User: How does a small helical binder grip a surface where greasy side chains lie between charges of both signs? The target is small ribosomal subunit protein uS9.

Target sequence: MAENQYYGTGRRKSSAARVFIKPGNGKIVINQRSLEQYFGRETARMVVRQPLELVDMVEKLDLYITVKGGGISGQAGAIRHGITRALMEYDESLRGELRKAGFVTRDARQVERKKVGLRKARRRPQFSKR

Starting binder: EKTLAELLRDMERGALEGDRKALIIAHVAIDAIADEKERQGSGGERRYYERLAELMLERYAELSHAMEERLRRQ

Folding the sequences together gives this model.
């Protein structure tokens, strides 16, 4: 049986990423290239590392990532999203910190409930259909 | 919760103090504003916030390089 791997997917704009993580020493491979080879732009590399830096796991995990579609910024965002979800699979206790920092995508049902009484809140519609 | 002004102050404070986590949190919040503007159909506002987030990352990178250079000199 293979060593445990933890998995997450991420999307941003037209980009999609698949992220596999396992215990390791900080290796990040994207489409069979190193992080530095894949993203020449430093800001994109910083975006990719953000969730790992937040929870102090940069040098503790190896990441194997495939990404496709979109441009550089979309791909970096998709990877960040996938890393966040993989981290929560790896260690559920990280969810709180990741959520407080804003890396966890909002639950669509939660957003709709919190937006009750939108722009027309002071006006009550009449249901005269019956 | 936090206003844009508060987020920018958090970014600046984090950069000056070398607080990487504070910078990350502020950047993610600005990115989330851009995403919300896109969902609302406000493409011009999305571009504005995306550009702001990118400038903040560039500022953070500059500060990180300056800190590394200072340590090398010491």
């Amino acid at each position: 049986m293979a060593e445990n791997q933890y998995y997450g997917t991420g999307r941003r704009k037209s980009s999609a990423a698949r992220v596999f993580i396992k215990p390791g020493n900080g290796k990040i491979v994207i489409n069979q290239r190193s992080l530095e080879q894949y993203f020449g732009r430093e800001t994109a590399r910083m975006v990719v590392r953000q969730p790992l830096e937040l929870v102090d796991m940069v040098e503790k995990l190896d990441l194997y990532i495939t990404v496709k579609g979109g441009g550089i910024s979309g791909q970096a965002g998709a990877i960040r999203h996938g890393i966040t979800r993989a981290l929560m699979e790896y260690d559920e206790s990280l969810r709180g910190e990741l959520r407080k920092a804003g890396f966890v995508t909002r639950d669509a049902r939660q957003v709709e409930r919190k937006k009750v009484g939108l722009r027309k809140a002071r006006r009550r519609p009449q249901f005269s259909k019956r | 919760e936090k206003t844009l002004a508060e987020l920018l102050r958090d970014m600046e404070r984090g950069a000056l103090e070398g607080d990487r986590k504070a910078l990350i949190i502020a950047h993610v919040a600005i990115d989330a504003i851009a995403d919300e503007k896109e969902r609302q159909g406000s493409g011009g506002e999305r571009r504005y916030y995306e550009r702001l987030a990118e400038l903040m990352l560039e500022r953070y990178a500059e500060l990180s390089h300056a800190m590394e250079e200072r340590l090398r000199r010491q």

Reply: It has to cover the nonpolar parts while giving nearby charges suitable partners. Here the binder's second and third helices face a mostly helical site. All structures and binding outcomes are computational estimates, and none has been measured. Each mutant is compared with the incumbent, the best design so far.

User: Before I order I24→L, does it hurt binding?

Reply: Yes, predicted binding suffers badly. I24, on helix 2, rests against target Q50, E53 and F103, while the mutant has no reliable docked arrangement. Leucine is equally greasy but branches farther out, so shape probably matters here. The start remains the incumbent.

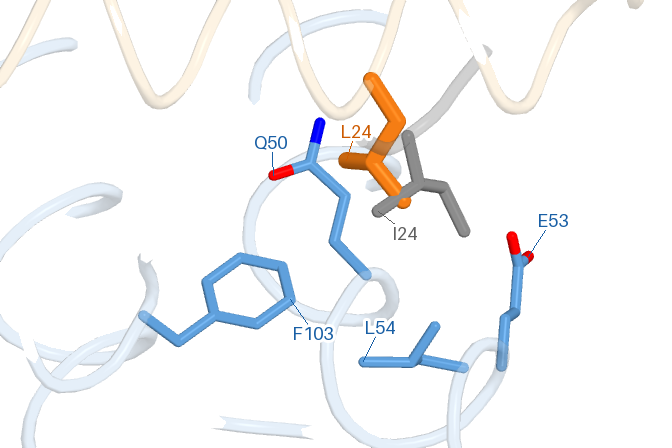
I24→L near target Q50, E53, L54 and F103, with the old side chain gray, the new one orange and target residues blue. In every panel, a dashed line is a polar contact in that particular model; only those that persist from model to model count as bonds in the text.

User: Evaluate H27→W/V28→M/R46→K: better, worse or equivalent?

Reply: Far worse, by prediction. In the incumbent, H27 hydrogen-bonds to target Q50, V28 lies against target G102 and F103, and R46 sits near the like-charged target K13. The mutant cannot be placed confidently, so no single mutation can be blamed.

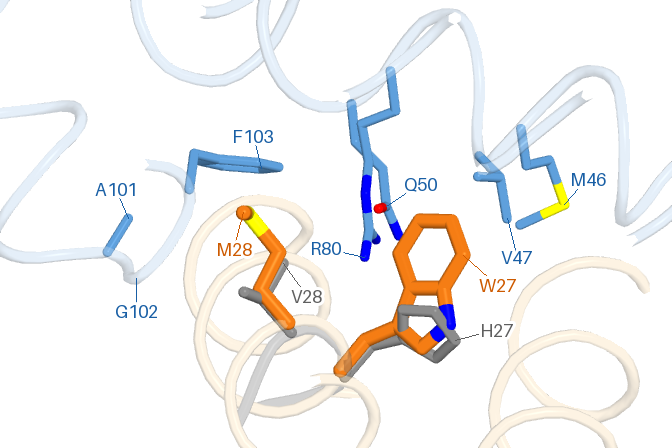
V28→M and H27→W laid onto the earlier pose, near target Q50, R80, G102 and F103.

User: Imagine the incumbent with H27→Y/R39→K/E50→R. How does affinity compare?

Reply: Predicted affinity is lower. Y27 trades histidine's hydrogen bond for packing on target V47 and Q50, and K39 makes no lasting contact. Binder E50 pairs with target R12 and K13, so arginine there turns attraction into repulsion, a plausible culprit. The binder shifts, with its E38 gaining target K13 and its D31 losing target R80.

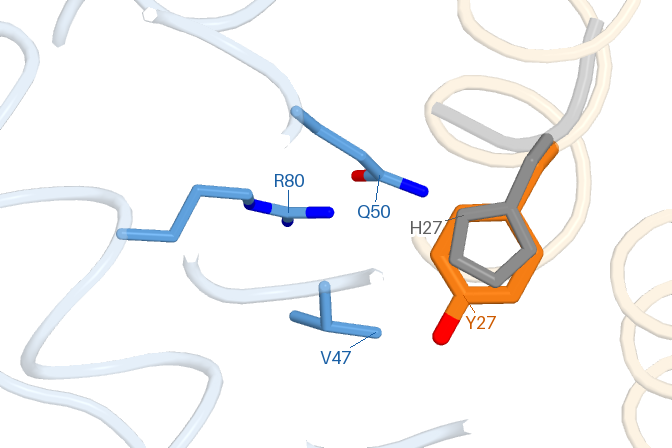
H27→Y near target V47, Q50 and R80.

User: Predict the consequence of I25→V for target engagement.

Reply: Probably no change. Both side chains touch target A101 from helix 2, suggesting that isoleucine's extra carbon adds little. The incumbent stays.

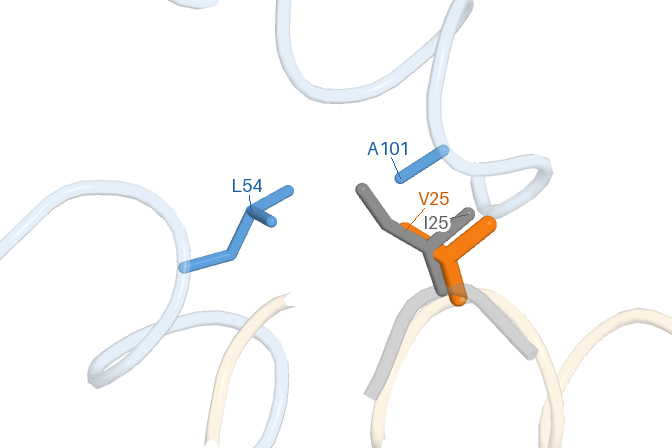
I25→V near target L54 and A101.

User: Would D31→N/E54→Q/L57→M be worth keeping?

Reply: No, predicted binding declines sharply, and no dependable pose emerges. In the incumbent, D31 forms a salt bridge with target R80. On helix 3, E54 hydrogen-bonds to target T43, which L57 also touches. Neutralizing D31 may be costly, but these mutations aren't separated.

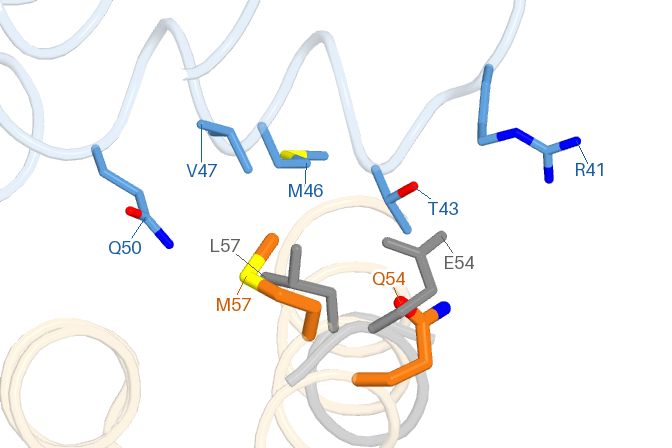
L57→M and E54→Q near target T43, M46 and V47.

User: Does K21→R/V28→F hurt binding?

Reply: No, it's predicted to be essentially neutral. Like the lysine, R21 hydrogen-bonds to target L54's backbone, but it loses the salt bridge to target D56. As the pose shifts, F28 spreads across target R80, H81, F103 and T105. Gains and losses may cancel, and the incumbent stands.

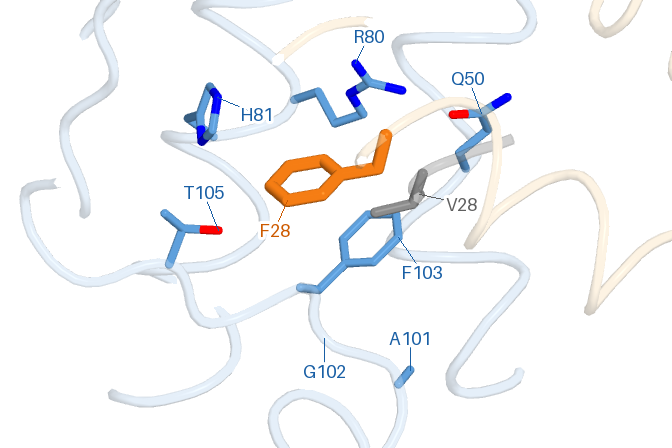
V28→F near target R80, H81, F103 and T105.

User: Is A5→E/V28→M better, worse or equivalent?

Reply: Better, in the predictions, and it becomes the incumbent. E5, on helix 1, gains contact with target V116. M28 leaves valine's partners for target R80, T84 and A101, and the binder resettles. A long, flexible side chain may suit that partly polar patch, though either mutation could be responsible.

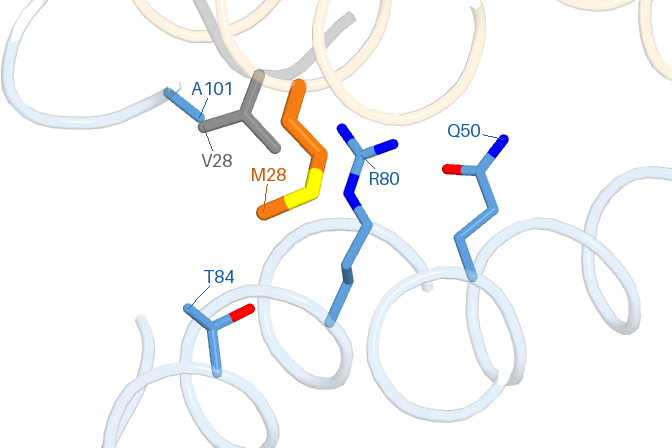
V28→M near target R80, T84 and A101, with the old binder laid onto the new pose.

User: How would affinity compare with R20→I/Y49→F?

Reply: Much lower, as modelled. R20, on helix 2, forms a salt bridge with target E53, which isoleucine only grazes. Neither residue at binder position 49 holds a steady contact. The pose moves, and the lost charge pair is the likelier cause.

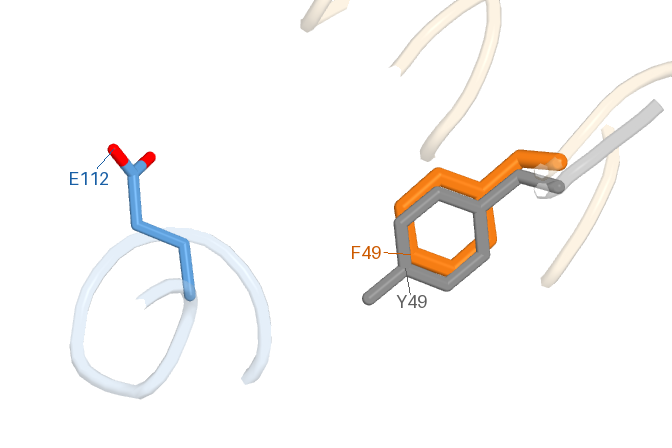
Y49→F near target E112.

User: What would E12→Q/M28→L do to engagement?

Reply: Probably weaken it greatly. Binder E12 only brushes target Q126, and glutamine loses even that. L28 touches target A101 and F103 but gives up methionine's R80 and T84, while binder I25 slips off target L54 and K100. Leucine's shorter, branched shape may fit poorly, though it isn't tested alone.

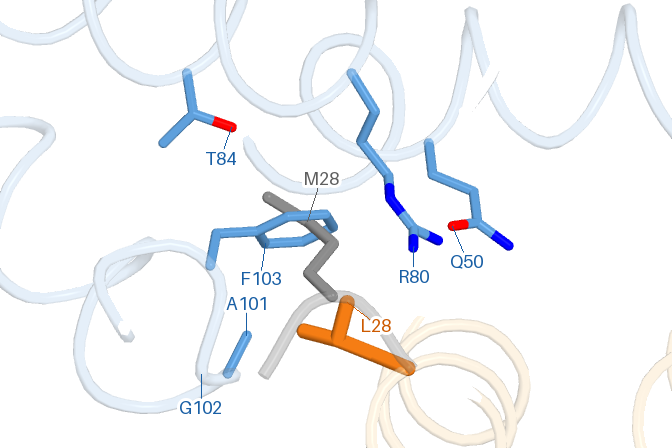
M28→L near target R80, T84, A101 and F103.

User: Is L16→E/H27→W/L55→A worth adopting?

Reply: Yes, predicted binding improves, making this the incumbent. H27 hydrogen-bonds to target Q50 and R80; tryptophan keeps the Q50 bond and lays its larger ring against that residue. Binder positions 16 and 55 make no steady contact before or after, but could contribute to the shifted pose. W27 and M28 now coexist, so their earlier poor showing may reflect R46→K or the different background.

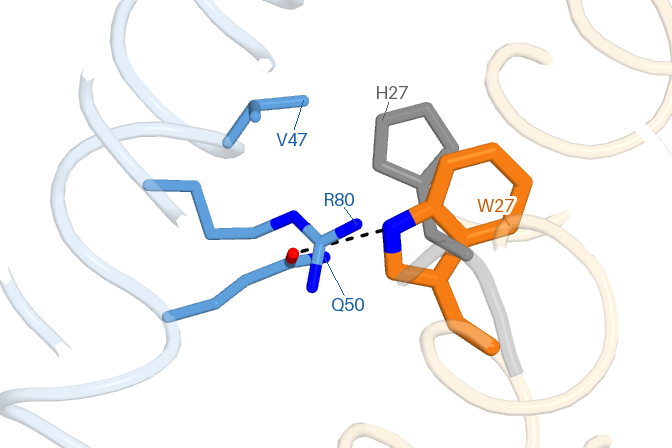
H27→W near target V47, Q50 and R80.

User: Before I order G41→A, does it cost any binding?

Reply: No, the predicted effect is about neutral. This binder loop position stays clear of the target either way, although the pose shifts and binder E38 loses its salt bridge to target R12. The incumbent keeps its glycine.

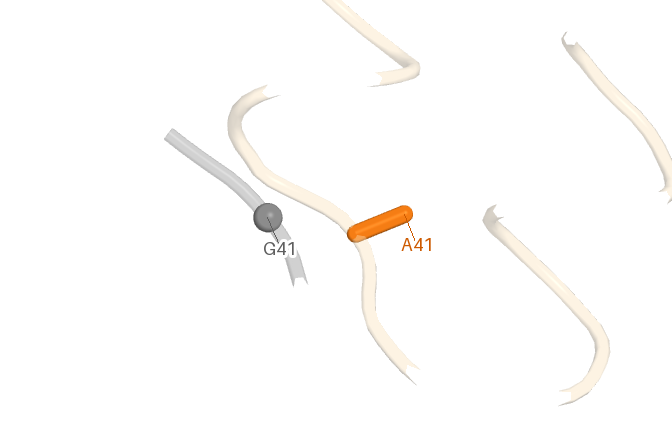
G41→A, with no target residue close enough to draw.

User: Evaluate A29→G against the incumbent.

Reply: A better binder, by prediction, and the new incumbent. A29, on helix 2, skims target A101, while glycine makes no steady contact. The binder reseats: its K21 regains target L54's backbone and its I24 regains target F103, though I25 and W27 lose some packing. Glycine usually destabilizes helices, but removing the methyl may let this one sit more favorably.

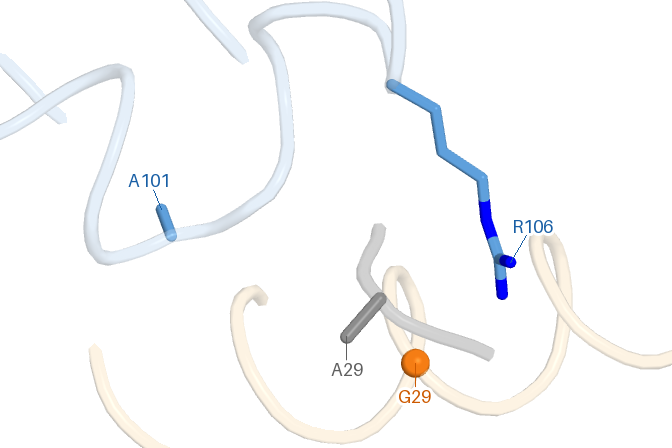
A29→G near target A101 and R106.

User: Imagine a mutant differing only by R20→N. Where does its affinity fall?

Reply: Below the incumbent's, in the predictions. Arginine now lies against target E53. Asparagine hydrogen-bonds to it instead, but binder K21 loses its backbone bond and I24 loses target E53 and F103. Extra packing by I25 and W27 apparently cannot replace a long, positive side chain.

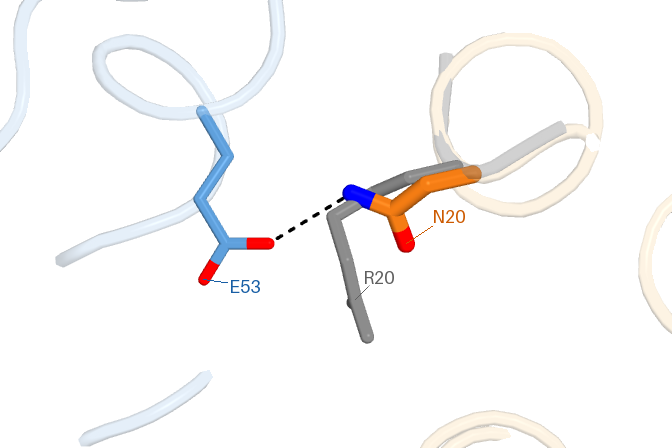
R20→N near target E53, with the old binder laid onto the new pose.

User: Predict what S64→L does to engagement.

Reply: Probably much weaker engagement. Serine, on helix 3, hardly reaches target M46, and leucine does pack against it. Yet binder R20 and I24 both lose target E53, and I24 loses target F103. The added bulk may disturb the seating of helix 2.

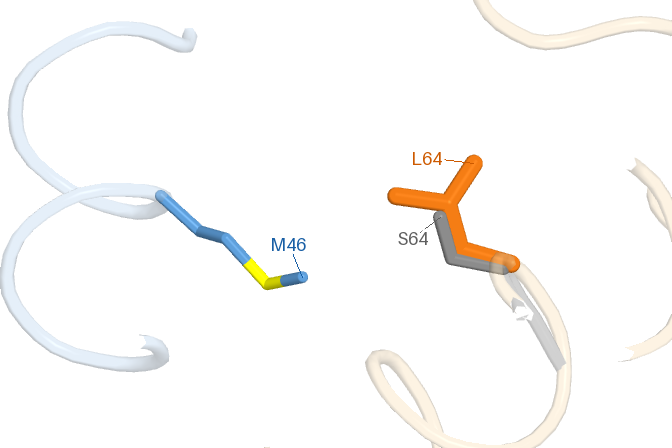
S64→L near target M46, with the old binder laid onto the new pose.

User: Would D31→T/E36→K be worth keeping?

Reply: No, computed binding drops steeply. D31 bridges target R12 and R80, whereas threonine holds neither. Binder position 36 has no steady partner either way, and W27 loses its hydrogen bond to target Q50. Removing an acid from between arginines is the likeliest explanation, though the added lysine could contribute.

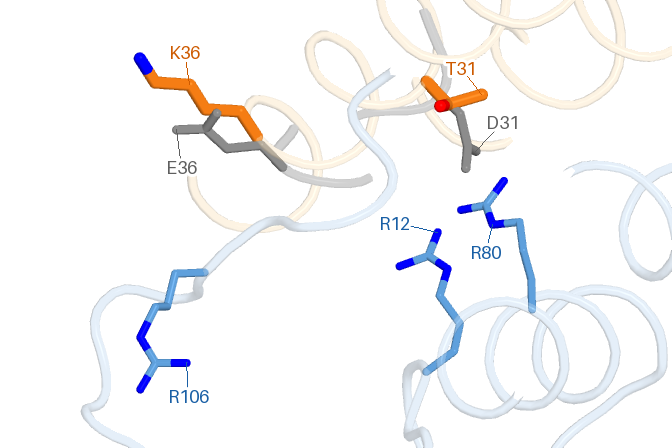
D31→T and E36→K near target R12, R80 and R106.

User: Does R20→L/I24→M/E38→Q hurt binding?

Reply: Yes, severely, according to the predictions. L20 and M24 both lose target E53, although methionine retains target Q50, L54 and F103. Q38 reduces a salt bridge with target K13 to a glancing touch. Any of these losses could matter.

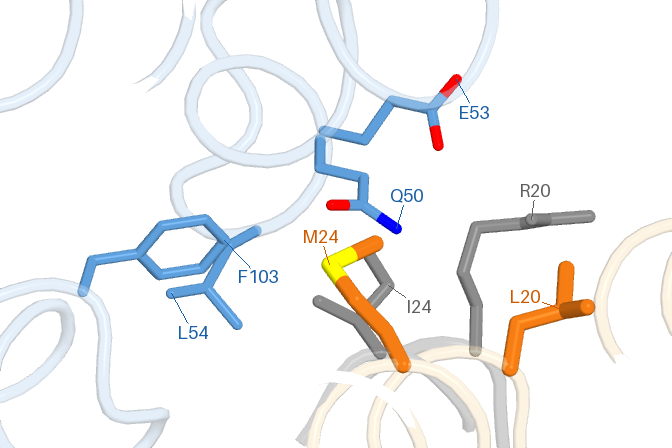
I24→M and R20→L near target Q50, E53, L54 and F103.

User: Which design is best overall, and what does this target want?

Reply: The best carries A5→E/L16→E/H27→W/V28→M/A29→G/L55→A. Its modelled interface is confident, and it is predicted to bind far better than the start.

Final binder: EKTLEELLRDMERGAEEGDRKALIIAWMGIDAIADEKERQGSGGERRYYERLAEAMLERYAELSHAMEERLRRQ

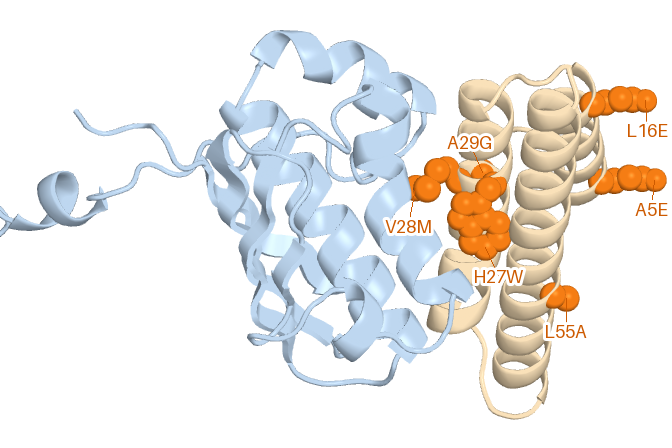
The final complex, with the target pale blue, the binder pale orange and side chains that differ from the start as orange spheres.

The predictions favor a helix 2 that follows the target's charges: R20 and K21 toward target E53, D56 and E97, and the acids D31, D35 and E38 toward target R12, K13 and R80. Between them, they favor isoleucine at binder position 24 against target L54 and F103, and tiny glycine at 29, while 25 accepts isoleucine or valine. W27 at target Q50 and M28 at target R80 and F103 also look suitable, though neither is tested alone.

On helix 3, binder L57, Y60 and A61 provide nonpolar cover for target T43, M46 and V47, and H65 hydrogen-bonds to target E42.

The predictions argue against leucine at binder positions 24 and 64 and against replacing R20 with a neutral residue. Less directly, they warn against removing the acids that face the target's basic patch. A new contact seems of little use if it unseats helix 2.